Side-chain swaps in a minibinder against a GrpB family protein

This site on a GrpB family protein from the Rhizobium/Agrobacterium group poses a problem of mixed chemistry. Lysines and arginines lie alongside aspartates and patches of nonpolar surface, and a binder has to cover this ground while compensating the polar groups it takes out of water.

The target sequence: MRPIRIVDYDPRWPTLFELARDEILSLAPGLVLAIEHIGSTAVPGLAAKPKIDLDAVLIDEAAVSTLSARLATSGFRAHGDPHNDGRLPFTREHEDYGLRLYLCTADNPAHRDRLLFRDHLRRHSQRTAEYEALKRDLAEKANGDWDIYTGGKTDFVAETLRRAAAEQLSRG

The starting design, a helical minibinder of 65 residues: MMKLYNFFDLARAQKEYERIKKDNGLTKEEAAVVLYKRVFGAGSNPSLSEVLSWKRDLLEDFDSY

Predicted complex (target, then binder):
Amino acid sequence: MRPIRIVDYDPRWPTLFELARDEILSLAPGLVLAIEHIGSTAVPGLAAKPKIDLDAVLIDEAAVSTLSARLATSGFRAHGDPHNDGRLPFTREHEDYGLRLYLCTADNPAHRDRLLFRDHLRRHSQRTAEYEALKRDLAEKANGDWDIYTGGKTDFVAETLRRAAAEQLSRG
Amino acid sequence: MMKLYNFFDLARAQKEYERIKKDNGLTKEEAAVVLYKRVFGAGSNPSLSEVLSWKRDLLEDFDSY
Repeated sequence: MRPIRIVDYDPRWPTLFELARDEILSLAPGLVLAIEHIGSTAVPGLAAKPKIDLDAVLIDEAAVSTLSARLATSGFRAHGDPHNDGRLPFTREHEDYGLRLYLCTADNPAHRDRLLFRDHLRRHSQRTAEYEALKRDLAEKANGDWDIYTGGKTDFVAETLRRAAAEQLSRG
Repeated sequence: MMKLYNFFDLARAQKEYERIKKDNGLTKEEAAVVLYKRVFGAGSNPSLSEVLSWKRDLLEDFDSY
């Protein structure tokens, strides 16, 4: 069982995102509405697993199918729809980091939630510090057991999304 | 297979997995097969290796928070 590794924030992560984004745009000219850096590596200063998570929002389902086929020829591995949420993961491994690319269409609720979570942590450094502390504690306690690690994050993520949603309503 | 699985559904599915494991005296592996079949349908017939790889990837790679 592989250990769960949380590493200090790496200032290269935004650049690695941009390189991946540009590669993906080149595979899908005219098909992409947005490519977003999401997950913990998208929050400056936050320690994380060294996995660059990207959401690509395509113009329609046909565009999703087209890019999916092209990603296979670029070394990405397809994983279907493991959450059954219309956000399709693809992975590619590099020597010291991984790419996790998710294809979806506009108005996908899972995509919206990842943006809300990211944006809230970017604005709230104390919440970000709490998340880092939680993840480090869980990684140690889990001892390679991903059920313990991911399950222990669930309540934090749900509360952070609740706070992010409440914040949006109070601003409008 | 037409089951919607968002963050709240994942949190519920994780609780269901732990309940299934506890209530039925199942190993982690057996509980993972039950969960897989609830997500993908009772007619699915995955190998244990496929189930374990799916569960690991789901939890390790694809929460994306």

The structures and binding effects described here may be plausible, but all are computed and none is measured. Each design is made from the best one so far, called the parent, and compared with it. Swaps always refer to binder residues.

1. L4F and L58F put aromatic rings in place of two leucines. Loop residue L4 has no steady partner, while L58 in helix 3 rests against target P82 and H83. Computed binding goes down. The model cannot place this variant reliably, so contacts offer no explanation, and either swap could be responsible.

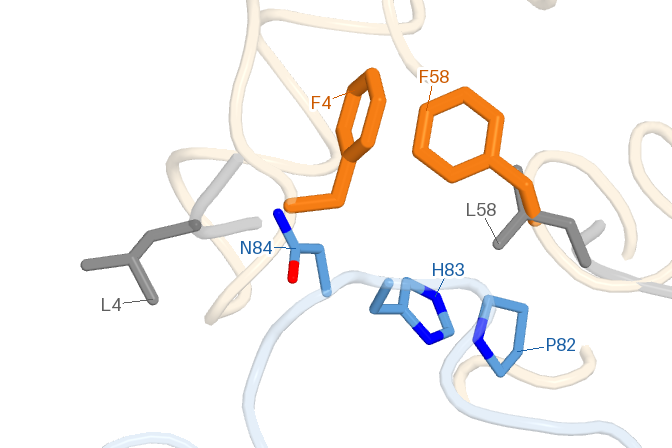
L4F and L58F laid onto the parent's pose near target P82, H83 and N84, with old side chains gray, new ones orange and target residues blue. In every panel, a dashed line is a polar contact in that particular model; the text follows the consensus of the predictions, so the two can differ.

2. Y65H changes the binder's last residue. The tyrosine lies against target R114, F117, V157 and L161, hydrogen bonds to R114, and has backbone hydrogen bonds with S40 and Y131. The swap is expected to reduce affinity. No dependable pose emerges, but the smaller, more polar histidine probably fills this largely nonpolar pocket less well.

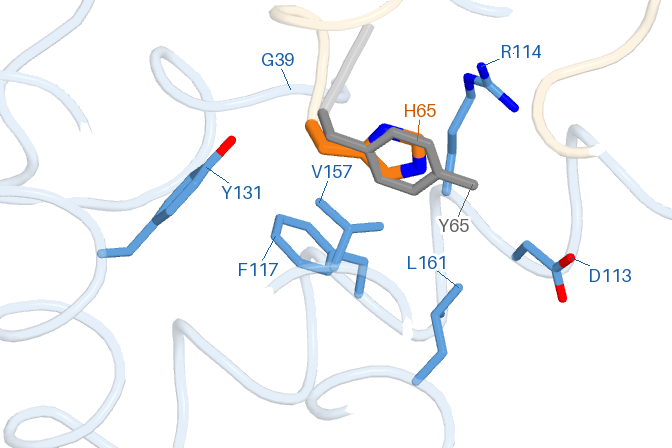
Y65H among target R114, F117, Y131, V157 and L161.

3. L10D puts a carboxylate in helix 1, where the leucine only grazes target H83. This design is expected to be a weaker binder. Its placement is uncertain; repulsion from nearby target D85 and aspartate's low helix propensity are both possible causes.

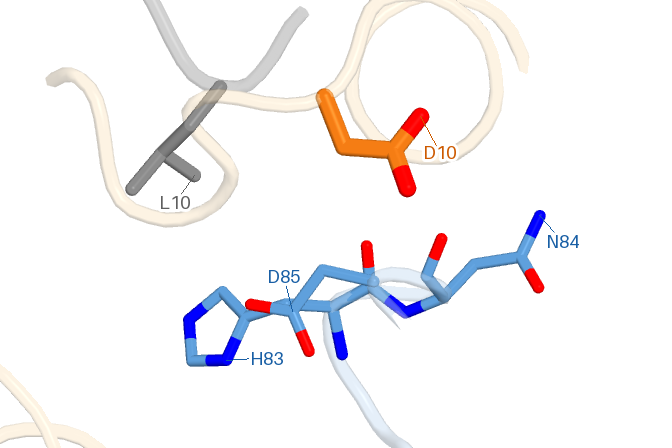
L10D beside target H83, N84 and D85.

4. N6D turns an amide into an acid at a loop position that lightly touches target H83 and D85. Computed binding goes down, and the starting design remains the parent. There is no reliable pose to inspect. Since the shape hardly changes, a negative charge close to target D85 is a reasonable suspect.

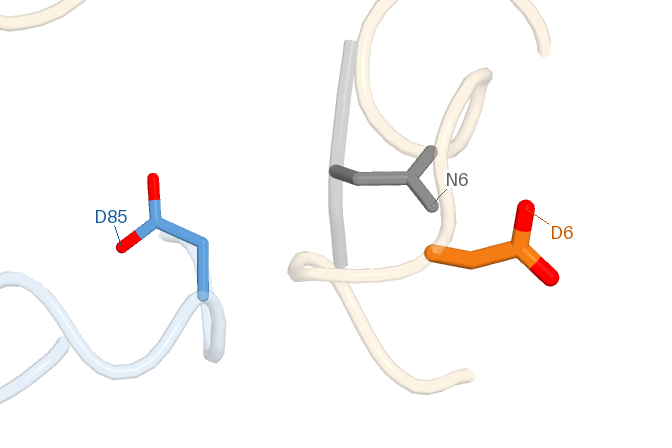
N6D near target D85.

5. Q14H replaces a helix 1 glutamine that sits against target G151. Computed binding goes up sharply, and this design becomes the parent. The histidine contacts both D147 and G151, and the pose shifts. Binder L4 now meets target H83, while binder Y5 and F7 gain backbone hydrogen bonds with target A110 and D113, respectively. Helix 3 gives up some contacts, including the salt bridge from binder D61 to target R100. The flat ring may fit well over the glycine, though the benefit probably involves the whole reseated interface.

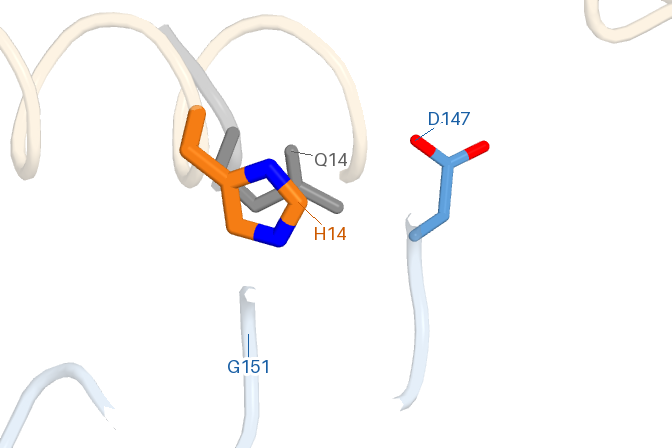
Q14H with target D147 and G151.

6. Y5R exchanges a loop tyrosine that lies against target D85 and P109 and shares a main-chain hydrogen bond with A110. The swap is expected to enhance affinity and is carried forward. Arginine keeps only the main-chain bond and forms no salt bridge, so the contacts do not explain the gain. A flexible, polar side chain may simply be more comfortable here.

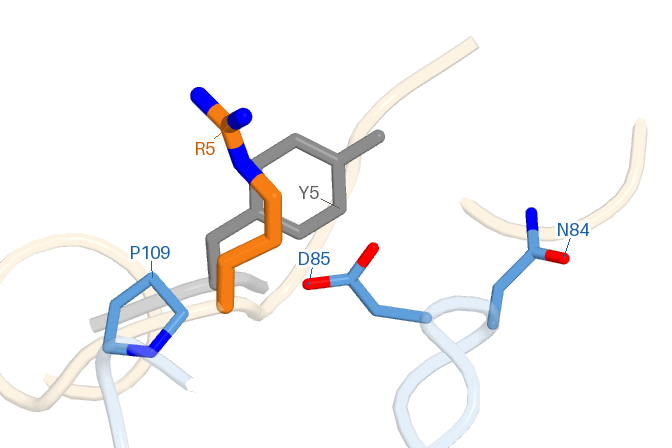
Y5R near target N84, D85 and P109.

7. E60D shortens an acid in helix 3. The glutamate forms salt bridges with target K51 and R100, has a backbone hydrogen bond with R100, and leans on W146. Computed binding is about the same, so the parent stays. Aspartate keeps the backbone bond and pairs with target R2 instead, which binder R56 now also contacts. One set of interactions appears to offset the other.

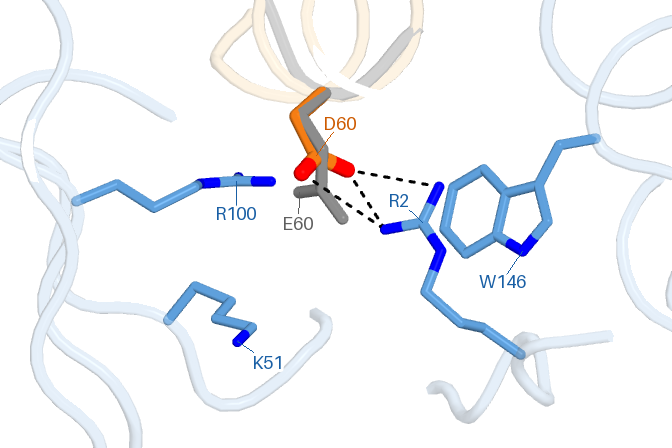
E60D with target R2, K51, R100 and W146.

8. R5L places a branched hydrocarbon where arginine makes only the main-chain bond to target A110. The result is expected to be a much weaker binder. Leucine merely brushes P109 and A110, the bond disappears, and binder N6, F7 and L58 lose their packing against target P109, D113 and P82, respectively. A nonpolar side chain may reposition this loop and loosen the neighbouring interface.

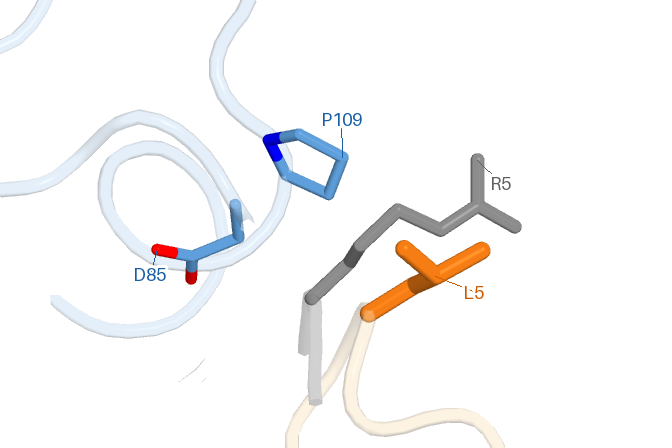
R5L near target D85 and P109.

9. F7L removes a ring from helix 1. The phenylalanine nestles among target D113, T154, V157, A158 and L161, with a backbone hydrogen bond to D113. Computed binding goes down steeply. Leucine still reaches V157, A158 and L161 but loses D113 and T154, and binder F8 comes away from target L161. The pocket seems to need the ring's breadth as well as its hydrophobicity.

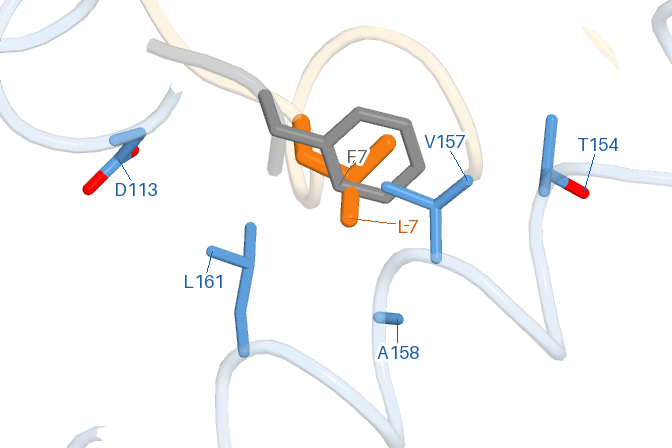
F7L among target D113, T154, V157, A158 and L161.

10. F8M changes the next phenylalanine, which covers target A158 and L161. Predicted affinity hardly moves, and the swap is not kept. Methionine makes only glancing contact with A158, suggesting that the ring at position 8 contributes much less than its neighbour.

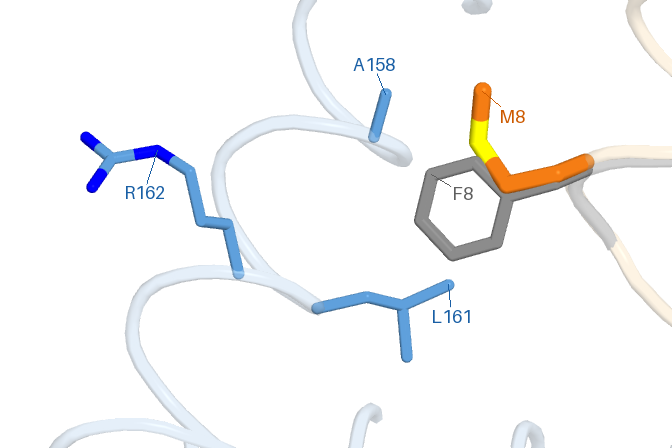
F8M beside target A158, L161 and R162.

11. A11H enlarges a helix 1 residue that just reaches target T154. Computed binding holds level, leaving the parent in place. Histidine presses against T154 and hydrogen bonds to target D155, which also gains a salt bridge with binder K15. Meanwhile binder H14 and Y17 lose their packing on target D147, so gains and losses plausibly cancel.

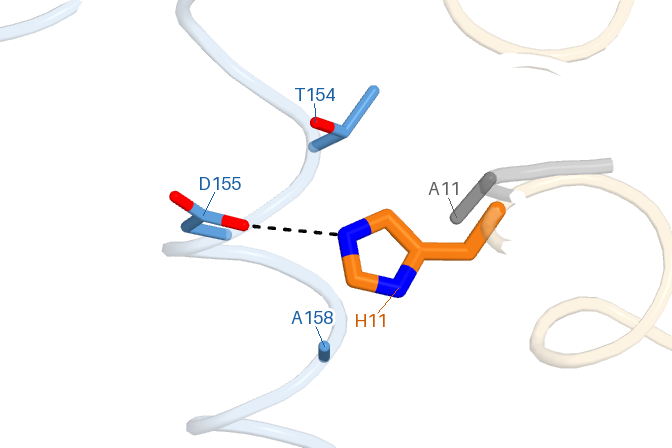
A11H with target T154, D155 and A158.

12. F40I replaces a helix 2 ring that rests on target P82 and N84. No real change in affinity is expected, and the phenylalanine stays. Isoleucine only skims target D81 and P82, so the original contact is probably peripheral.

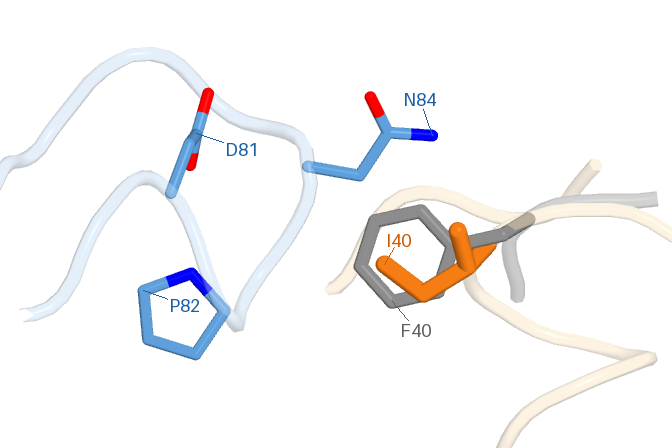
F40I near target D81, P82 and N84.

13. F7Y and L58P come together. F7 occupies the pocket lined by target D113, T154, V157, A158 and L161, and L58 touches target P82. The pair is expected to reduce affinity greatly, and the model finds no trustworthy pose. A hydroxyl could be hard to bury in that pocket, and proline could distort helix 3, but their effects cannot be separated.

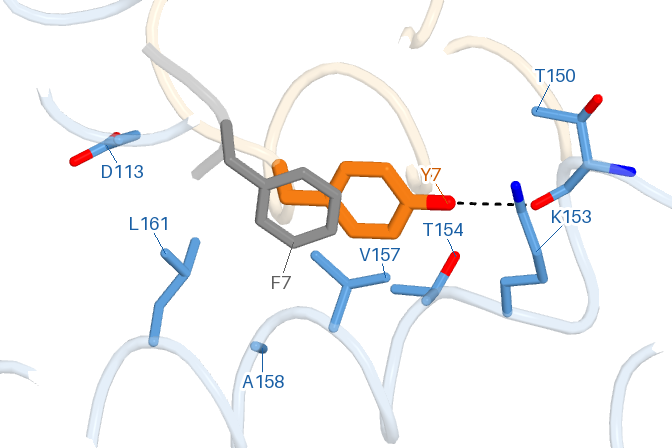
F7Y among target D113, T154, V157, A158 and L161.

14. L4I and F62L alter opposite ends of the binder. L4 sits against target H83, and F62 in helix 3 against target T150 and T154. Computed binding goes up, and both swaps pass into the parent. Each new side chain keeps the same partners. Elsewhere, binder L10 and A11 settle onto target H83 and T154, and binder K15 pairs with target D155, while binder F40, L58 and E60 shed some packing. Closer seating of helix 1 may account for the gain, but neither swap can be credited alone.

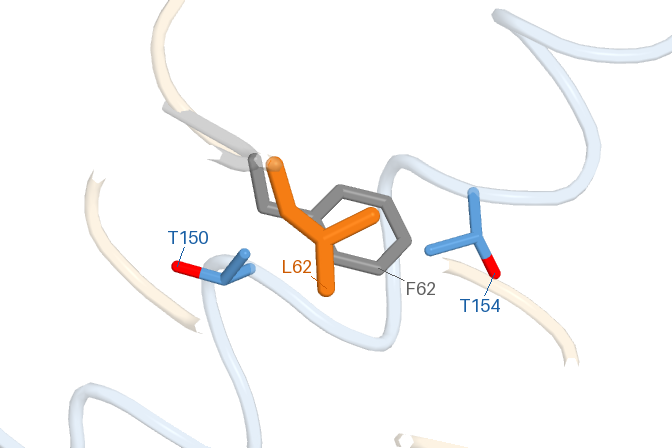
F62L with target T150 and T154.

15. S64N enlarges a serine that loosely borders target I38, G39, D53, R100, Y102 and R114. This design is expected to be a weaker binder. Asparagine hydrogen bonds to target D53, R87 and R114 and lies against Y102, yet binder N6 and F7 lose some packing, and binder E60 loses its backbone bond with target R100. Making room for the amide may cost more than its new bonds return.

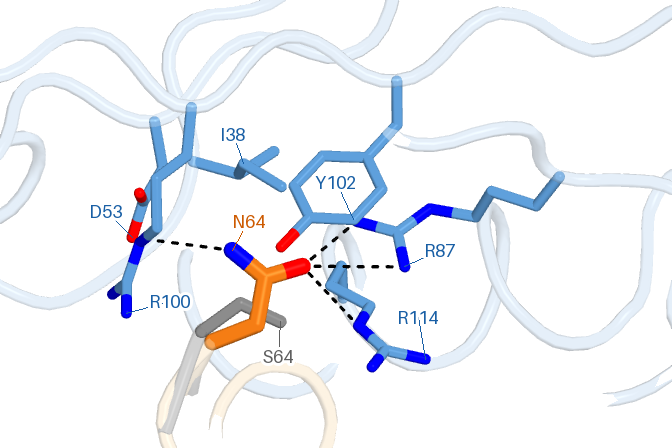
S64N among target D53, R87, R100, Y102 and R114.

16. N6S trims the loop asparagine, which in this parent rests on target P109. Computed binding is essentially unchanged, and the parent is retained. Serine lightly touches target P109, A110 and D113, while binder R5 takes up packing against P109, perhaps making up the difference.

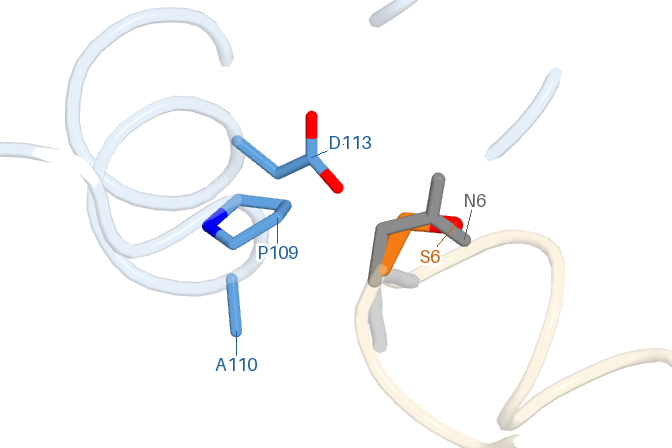
N6S near target P109, A110 and D113.

17. F7I and E60N replace the ring that spans the pocket from target D113 to L161 and the acid that pairs with target K51 and R100. Computed binding goes down a long way. Isoleucine retains only V157, A158 and L161, asparagine hydrogen bonds to target W146 in place of the salt bridges, and binder residues 4 to 6 lose contacts. The resemblance to F7L points toward the missing ring, although the lost charge may contribute too.

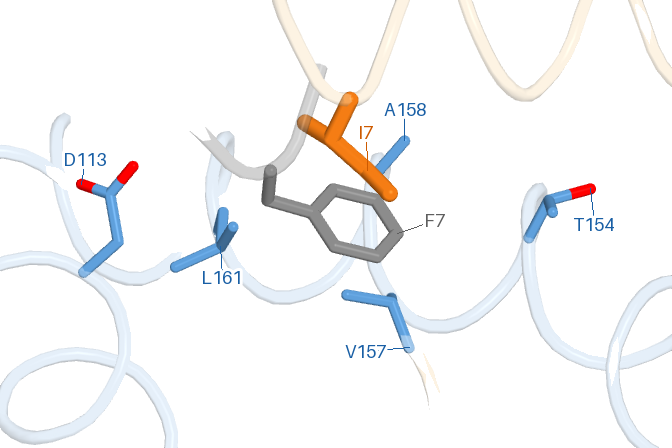
F7I among target D113, T154, V157, A158 and L161.

18. R5Q removes the charge from the residue whose main chain bonds to target A110. Expected affinity stays about the same, and arginine is kept. Glutamine preserves that bond. Taken with the tyrosine and leucine variants, this suggests that the position favors a flexible, polar side chain and does not require a positive charge.

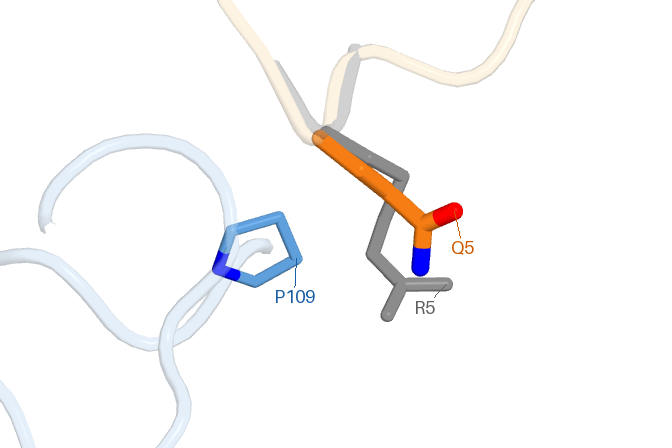
R5Q near target P109.

The best design overall is design 14, which carries L4I, Y5R, Q14H and F62L. It is expected to be a much stronger binder than the start, and its interface is modelled with confidence.

Its sequence: MMKIRNFFDLARAHKEYERIKKDNGLTKEEAAVVLYKRVFGAGSNPSLSEVLSWKRDLLEDLDSY

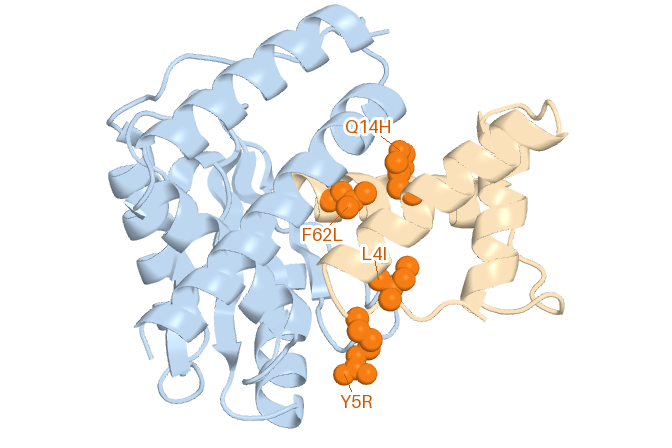
The whole final complex, with the target pale blue, the binder pale orange and the side chains that differ from the start as orange spheres.

Against this target, the predictions favor a binder anchored through helix 1 and the loop before it. Position 7 calls for phenylalanine, reaching from target D113 across T154, V157, A158 and L161. Histidine is strongly preferred to glutamine at position 14, beside target D147. Position 5 does best with arginine or glutamine, its main chain bonded to target A110. Isoleucine at 4 and leucine at 62 are favored as a pair.

At the binder's other end, tyrosine is preferred to histidine at 65, and the small serine to asparagine at 64. The modelled charges are largely complementary: binder E60, D61 and D63 face the target's lysines and arginines, while binder K15, K28 and K55 meet its aspartates, though no single swap tests the need for those charges. Positions 8, 11 and 40 tolerate the swaps tried, as do 6 with serine and 60 with aspartate.

The predictions argue against aliphatic replacements at 7, leucine at 5 and, at least in the starting design, aspartate at 6 or 10. Phenylalanine and proline at 58 are suspect, but appear only in paired swaps. Added hydrogen bonds bring no predicted gain where they come at the expense of existing packing.